# Minibinder variants against Corynebacterium deoxyribose-phosphate aldolase

The binder covers one helix of Corynebacterium deoxyribose-phosphate aldolase and the loops beside it, a surface with a hydrophobic middle and a mostly acidic rim. It is a 66-residue minibinder that presents two helices to this patch.

Target sequence: MREYLDPLDKPTLDGPVTVLPTHLPLTGEHVRCVVGYPLGASQTLVKAAEARLAVAMGATEVEYVPRREYLTDPSALLSEFIAIKESVSEEIPLGLRVRQGEEEAVREVPAAWVTVS

Starting binder: NEIEIFQAKLANLASAGERMTTKYNKAIGEGKSDQQVNDYAEILIAIRRLYKGVERQLAEAIARAN

Predicted starting complex, target first:
Amino acid sequence: MREYLDPLDKPTLDGPVTVLPTHLPLTGEHVRCVVGYPLGASQTLVKAAEARLAVAMGATEVEYVPRREYLTDPSALLSEFIAIKESVSEEIPLGLRVRQGEEEAVREVPAAWVTVS
Amino acid sequence: NEIEIFQAKLANLASAGERMTTKYNKAIGEGKSDQQVNDYAEILIAIRRLYKGVERQLAEAIARAN
């Protein structure tokens, strides 16, 4: 998976890619869009709306950076996941992006994958 | 008030559970893929687990207040 996490990057679609929302629209077979990068500081419903727009603009997968204070509140963490999951189409996988050392905090979230960066 | 916080969490989990149950049943009725159905099932399992945990926290909080 090639990651384009600088807004000024120009993604090439010669394989699976991870992009920012502002890199869209794109057309590709495996376009992952990361929402709330890097800090996860966006409000949950803003992340949800951005995820839905990313799918409309060509994202085939979505991942998001969780609100950091939720990492010690499993109920809030799951609620954020559900809110974003409800905003995207049923066929769109939803993953999490966390920092090194945060993997255990999200272990119980039924995300399709967890990216550690 | 911790009792009110736990009650609000239970209400939110119950609401999420109802919405996800509806989506799960709709996915089955529409013949969606096994993966799509399983995604909702896993969310429901996670909701149920957390609901039980918060119920215990509420019971403990009520006991401390009495």

All structures and binding effects here are model predictions, and experiments might show something different. Each round compares one binder substitution with the baseline, the best design so far.

## Round 1: E42->R

Binder E42, on helix 2, only grazes target P110. With E42->R, the binder is predicted to grip the target better, and this variant becomes the baseline.

The arginine lightly touches target P110, A111 and A112. Binder I43 gains contact with target P110, while binder Y40 stops resting against target E90. Reversing the charge probably suits this largely acidic site.

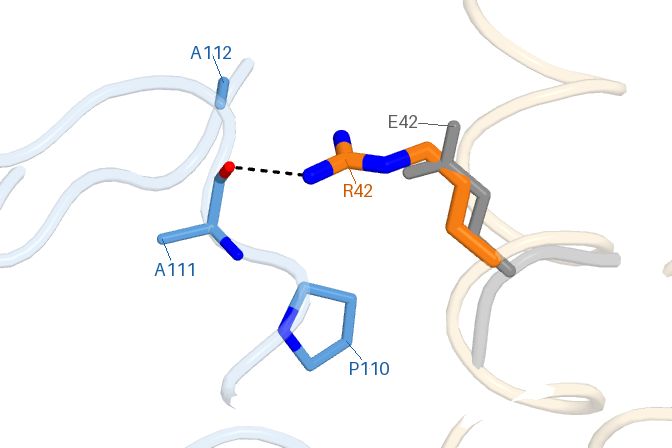
E42->R beside target P110, A111 and A112, with the old side chain gray, the new one orange and target residues blue. Dashes in these pictures mark polar contacts in a single prediction; some don't hold up in repeat predictions, and the text doesn't count them.

## Round 2: L50->V

Binder L50, on helix 2, rests against target P74 and L78. Engineered into the baseline, L50->V tightens predicted binding and is carried forward with E42->R.

Valine keeps both contacts and adds target S75, and binder Y40 gains a hydrogen bond to target E90. The smaller side chain may let the helix sit more snugly.

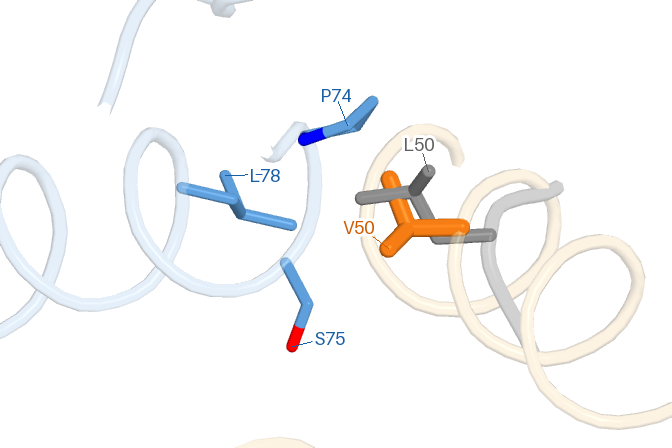
L50->V with target P74, S75 and L78.

## Round 3: R49->K

Binder R49, on helix 2, forms a salt bridge with target E108. The binder with R49->K is predicted to be a comparable hit to the baseline, so arginine stays.

Lysine keeps the bridge, and binder N12 gains a hydrogen bond to target S79. Either positive side chain seems to serve.

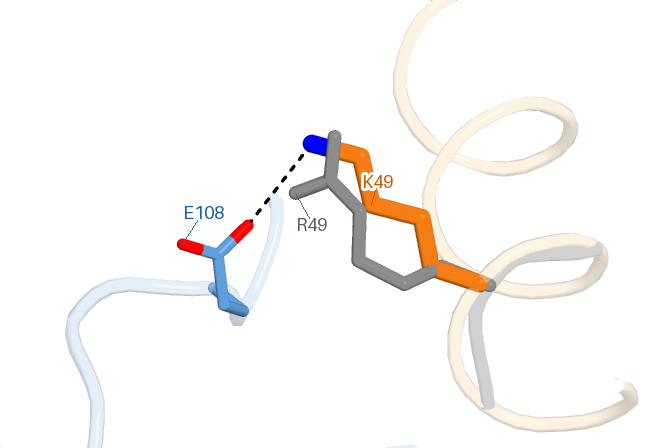
R49->K with target E108.

## Round 4: N12->D

Binder N12, on helix 1, has no lasting contact with the target. In the model, the N12->D variant performs on par with the baseline and is set aside.

Aspartate finds no steady partner either, which probably explains why its charge is tolerated.

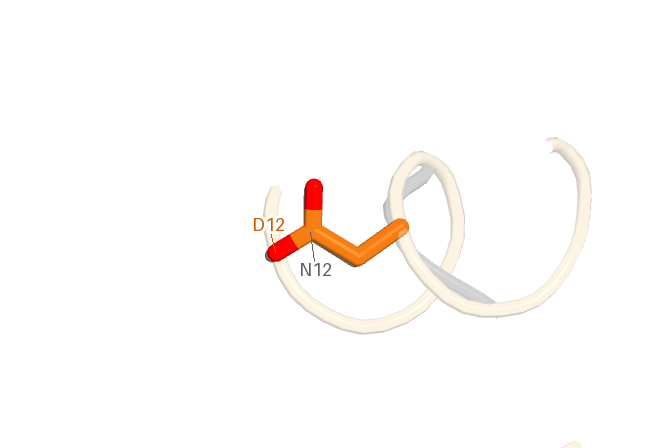
N12->D, with no target residue near enough to draw.

## Round 5: K32->R

Binder K32, in the loop between the helices, lies against target E90 and forms a salt bridge with it. The predicted binding verdict for K32->R is steady, and lysine stays.

Arginine also pairs with target E90, and binder Y40 now leans on that residue. Conserving the charge appears to change little.

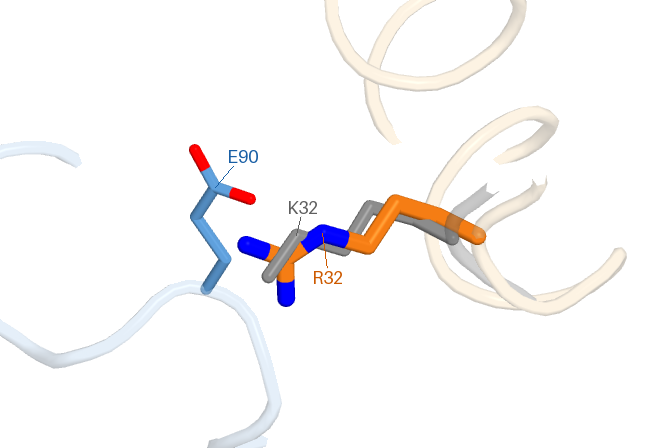
K32->R with target E90.

## Round 6: E30->Y

Binder E30, on helix 1, holds its negative charge near that of target E90. Under E30->Y, the interface is expected to become neither stronger nor weaker, so the baseline stands.

Tyrosine makes no steady contact. Binder Y40 settles against target E90, but binder K32 loses its bridge there. Any relief from repulsion may be small or offset by that loss.

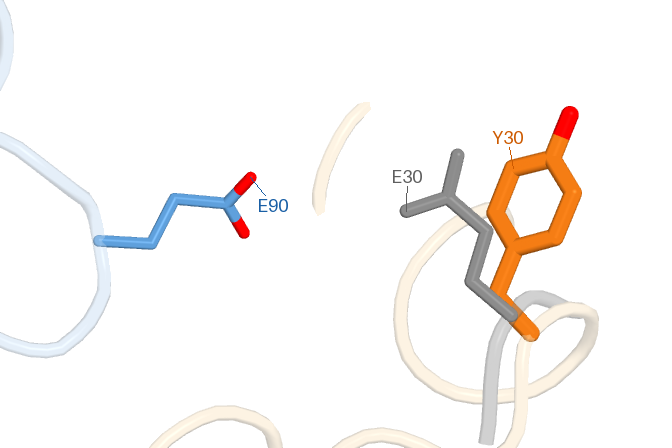
E30->Y with target E90.

## Round 7: Y40->G

Binder Y40, on helix 2, hydrogen-bonds to target E90. With Y40->G, the modelled binder grips the target worse, and tyrosine is kept.

Glycine has no lasting contact, and two salt bridges disappear: binder K32 to target E90 and binder D39 to target K85. A new one joins binder K23 to target E86. Replacing a bulky ring with flexible glycine probably unsettles the helix and its neighbours.

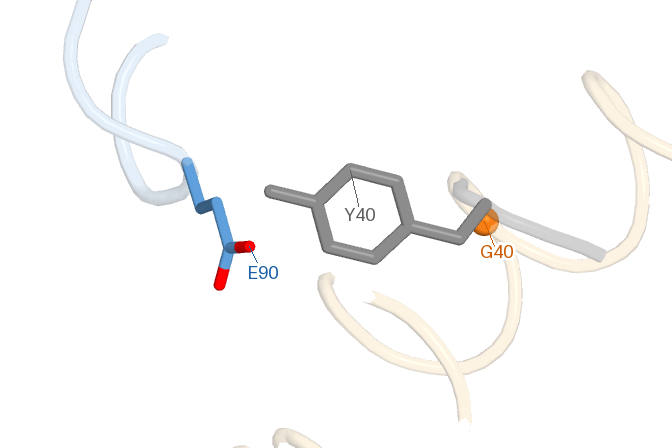
Y40->G with target E90.

## Round 8: V50->M

Binder V50 sits against target P74, S75 and L78. Built into the baseline, V50->M loosens predicted binding and is dropped.

Methionine touches the same residues, while binder Y40 trades its hydrogen bond to target E90 for simple contact. Like leucine, methionine may be too long for this spot.

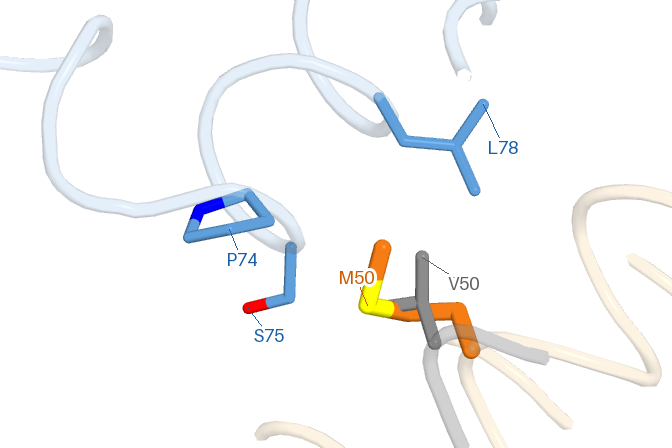
V50->M with target P74, S75 and L78.

## Round 9: K23->R

Binder K23, on helix 1, lies against target E86. The binder with K23->R is a comparable hit in the model, so the baseline is unchanged.

Arginine makes the same contact, suggesting that either long, basic side chain fits.

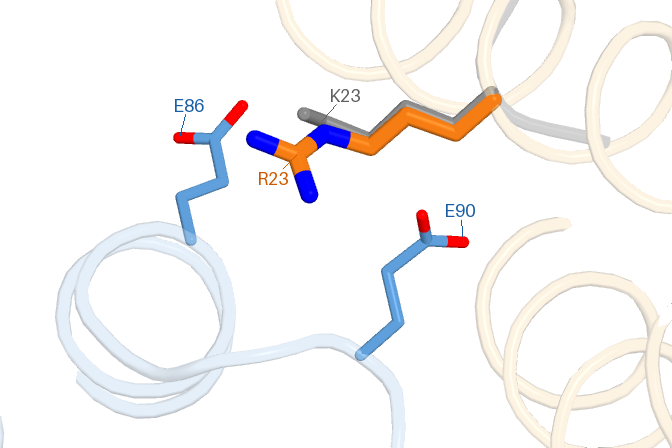
K23->R with target E86 and E90.

## Round 10: K32->Y

Binder K32 touches target E90 and pairs with its charge. Against the target, the K32->Y variant is predicted to perform on par with the baseline and is not adopted.

Tyrosine rests on target E90 and hydrogen-bonds to it, while binder Y40 loses its own bond there. A positive charge seems optional at this loop position.

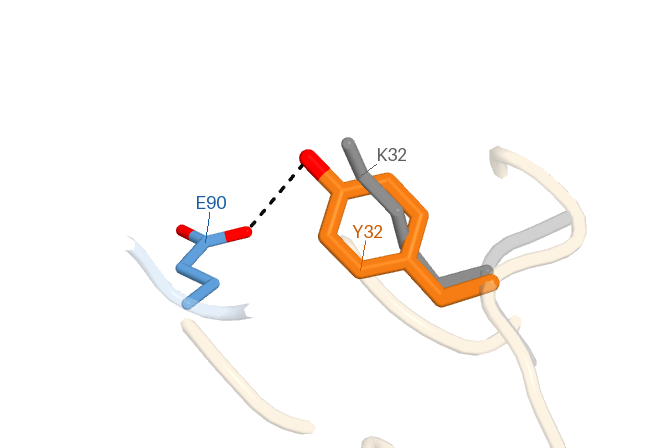
K32->Y with target E90.

## Round 11: R19->M

Binder R19, on helix 1, forms a salt bridge with target E86. The computed verdict on R19->M is that binding worsens, so arginine stays.

Methionine merely brushes target I82, and binder Q36 loses contact with target E91. Binder K23 picks up a bridge to target E86, but apparently cannot make up for the arginine.

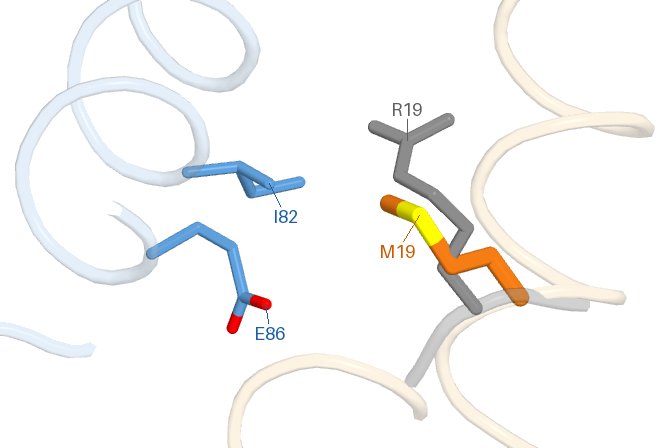
R19->M with target I82 and E86.

## Round 12: Q36->S

Binder Q36, on helix 2, lies across target E90 and E91. Under Q36->S, the predicted interface is neither stronger nor weaker, and glutamine is retained.

Serine scarcely reaches either glutamate, while binder Y40 leans on target E90. The glutamine's contacts probably contribute little.

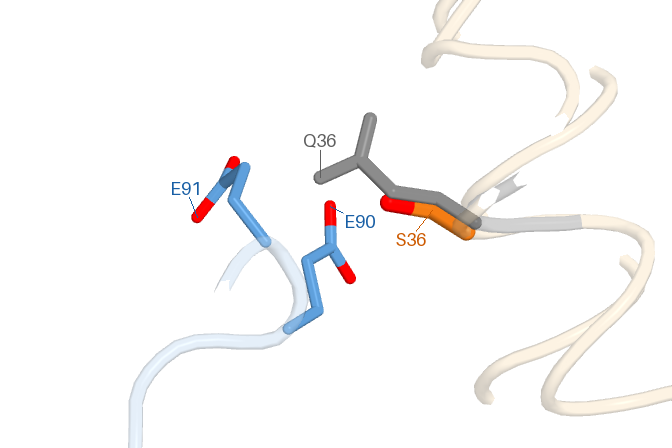
Q36->S with target E90 and E91.

## Round 13: V50->F

Binder V50 contacts target P74, S75 and L78. With V50->F, the binder is predicted to grip the target far worse, so valine stays.

The ring touches those residues and target E108 too. Binder Y40 loses its hydrogen bond to target E90, and binder K9 switches from resting on target S75 to hydrogen-bonding with it. Despite the added contact, the bulk likely wedges the binder out of position.

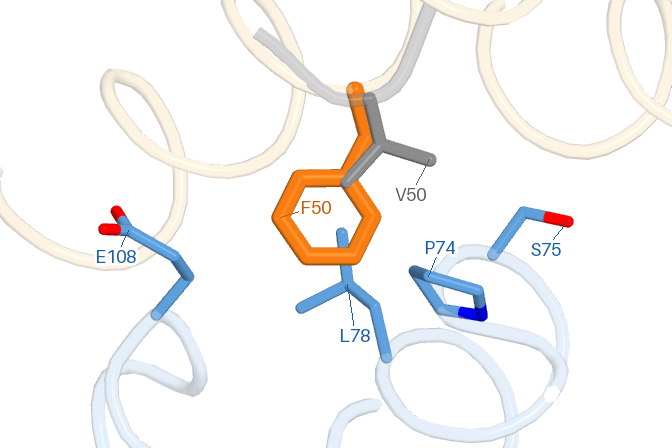
V50->F with target P74, S75, L78 and E108.

## Round 14: R19->Q

Binder R19 pairs with the charge of target E86. Introduced into the baseline, R19->Q loosens modelled binding and is discarded.

Glutamine has no steady partner, and binder Q36 loses target E91. New contacts elsewhere, including the bridge from binder K23 to target E86, do not compensate. Since polar and nonpolar replacements both fall short, the positive charge probably matters.

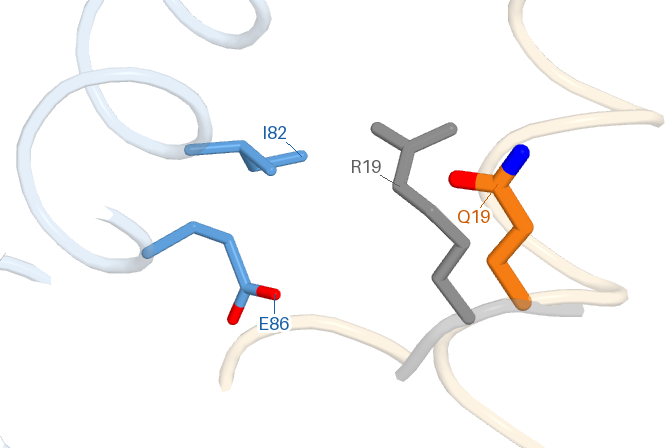
R19->Q with target I82 and E86.

## Round 15: K9->F

Binder K9, on helix 1, forms a salt bridge with target D73 and rests on target S75. For K9->F, the predicted verdict is much worse binding, and lysine is kept.

Phenylalanine only skims target S75. Further away, binder K32 and Y40 lose their polar bonds to target E90. The lysine's bridge likely anchors this end of the interface.

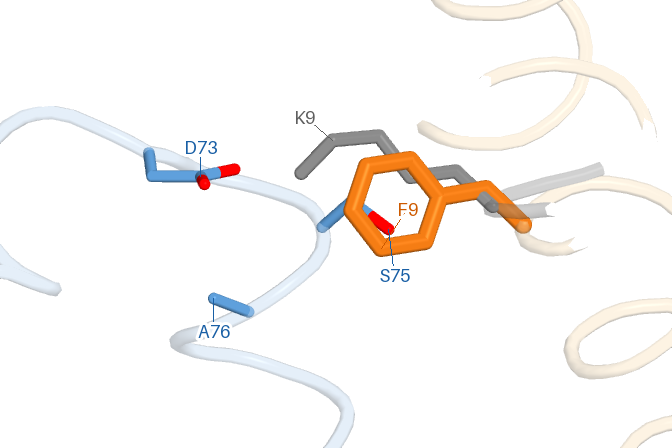
K9->F with target D73, S75 and A76.

## Round 16: R42->K

In the baseline, binder R42 lies on target P110 and hydrogen-bonds to the backbone of target A111. Under R42->K, the interface is expected to be about as strong, and arginine stays.

Lysine just grazes target P110 and lacks the hydrogen bond, which suggests that charge counts for more than those contacts.

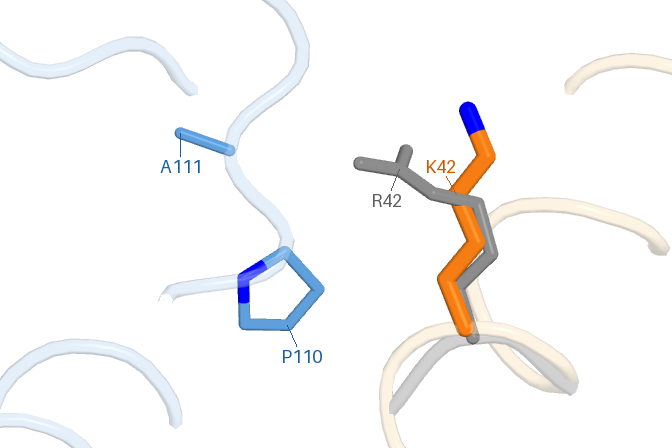
R42->K with target P110 and A111.

## Round 17: R42->V

Binder R42 engages target P110 and the backbone of A111. The R42->V variant performs worse than the baseline in the model and is set aside.

Valine still rests on target P110, but binder Q36 loses target E91 and binder V50 loses target P74. Binder N12 gains a hydrogen bond to target S79. As lysine is tolerated, the likely cost is losing a long, positive side chain.

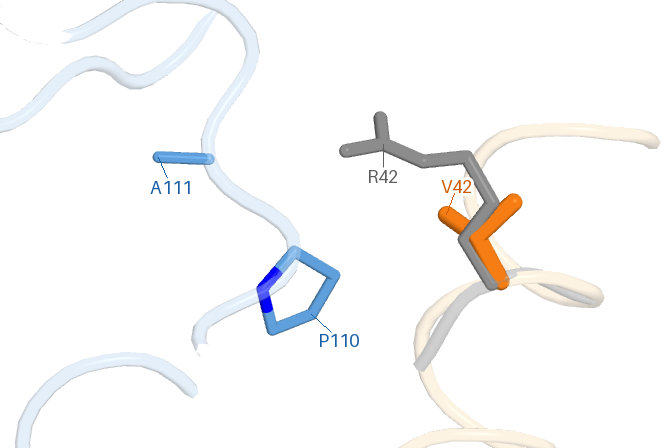
R42->V with target P110 and A111.

## Round 18: E30->H

Binder E30 sits near the like-charged target E90. The binder with E30->H is computed to be a comparable hit, and the baseline stands.

Histidine makes no lasting contact, while binder R19 now also lies against target E86. Together with the tyrosine result, this suggests that the repulsion costs little.

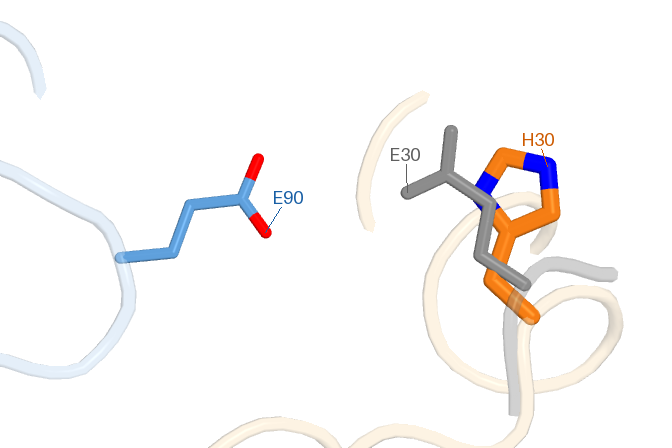
E30->H with target E90.

## The resulting design

The best design overall carries E42->R/L50->V. It is predicted to bind far better than the start, and its interface is modelled with confidence.

Final binder: NEIEIFQAKLANLASAGERMTTKYNKAIGEGKSDQQVNDYARILIAIRRVYKGVERQLAEAIARAN

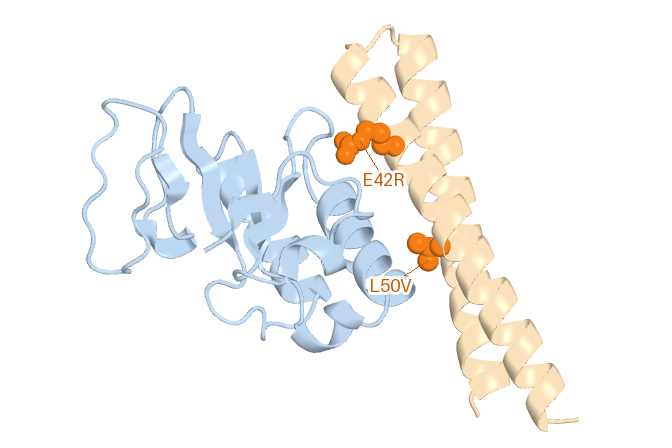
The whole final complex, with the target pale blue, the binder pale orange and the E42->R/L50->V side chains as orange spheres.

## What this target wants from a binder

The predictions favor a compact hydrophobic centre surrounded by positive charge. Binder I43, A46, I47 and V50 cover the patch around target L78, F81, I82 and P110. Of these, only position 50 is varied, and valine beats leucine, methionine and especially phenylalanine.

At the rim, they favor binder K9 opposite target D73, binder R19 opposite target E86, and arginine or lysine at binder position 42. Either basic residue serves at binder positions 23 and 49, and tyrosine is preferred to glycine at 40. Binder D39 pairs with target K85, though it is never substituted. Binder positions 12, 30, 32 and 36 tolerate the substitutions tried.

The changes to avoid in the binder are added bulk at 50, glycine at 40, and loss of the positive side chain at 9, 19 or 42.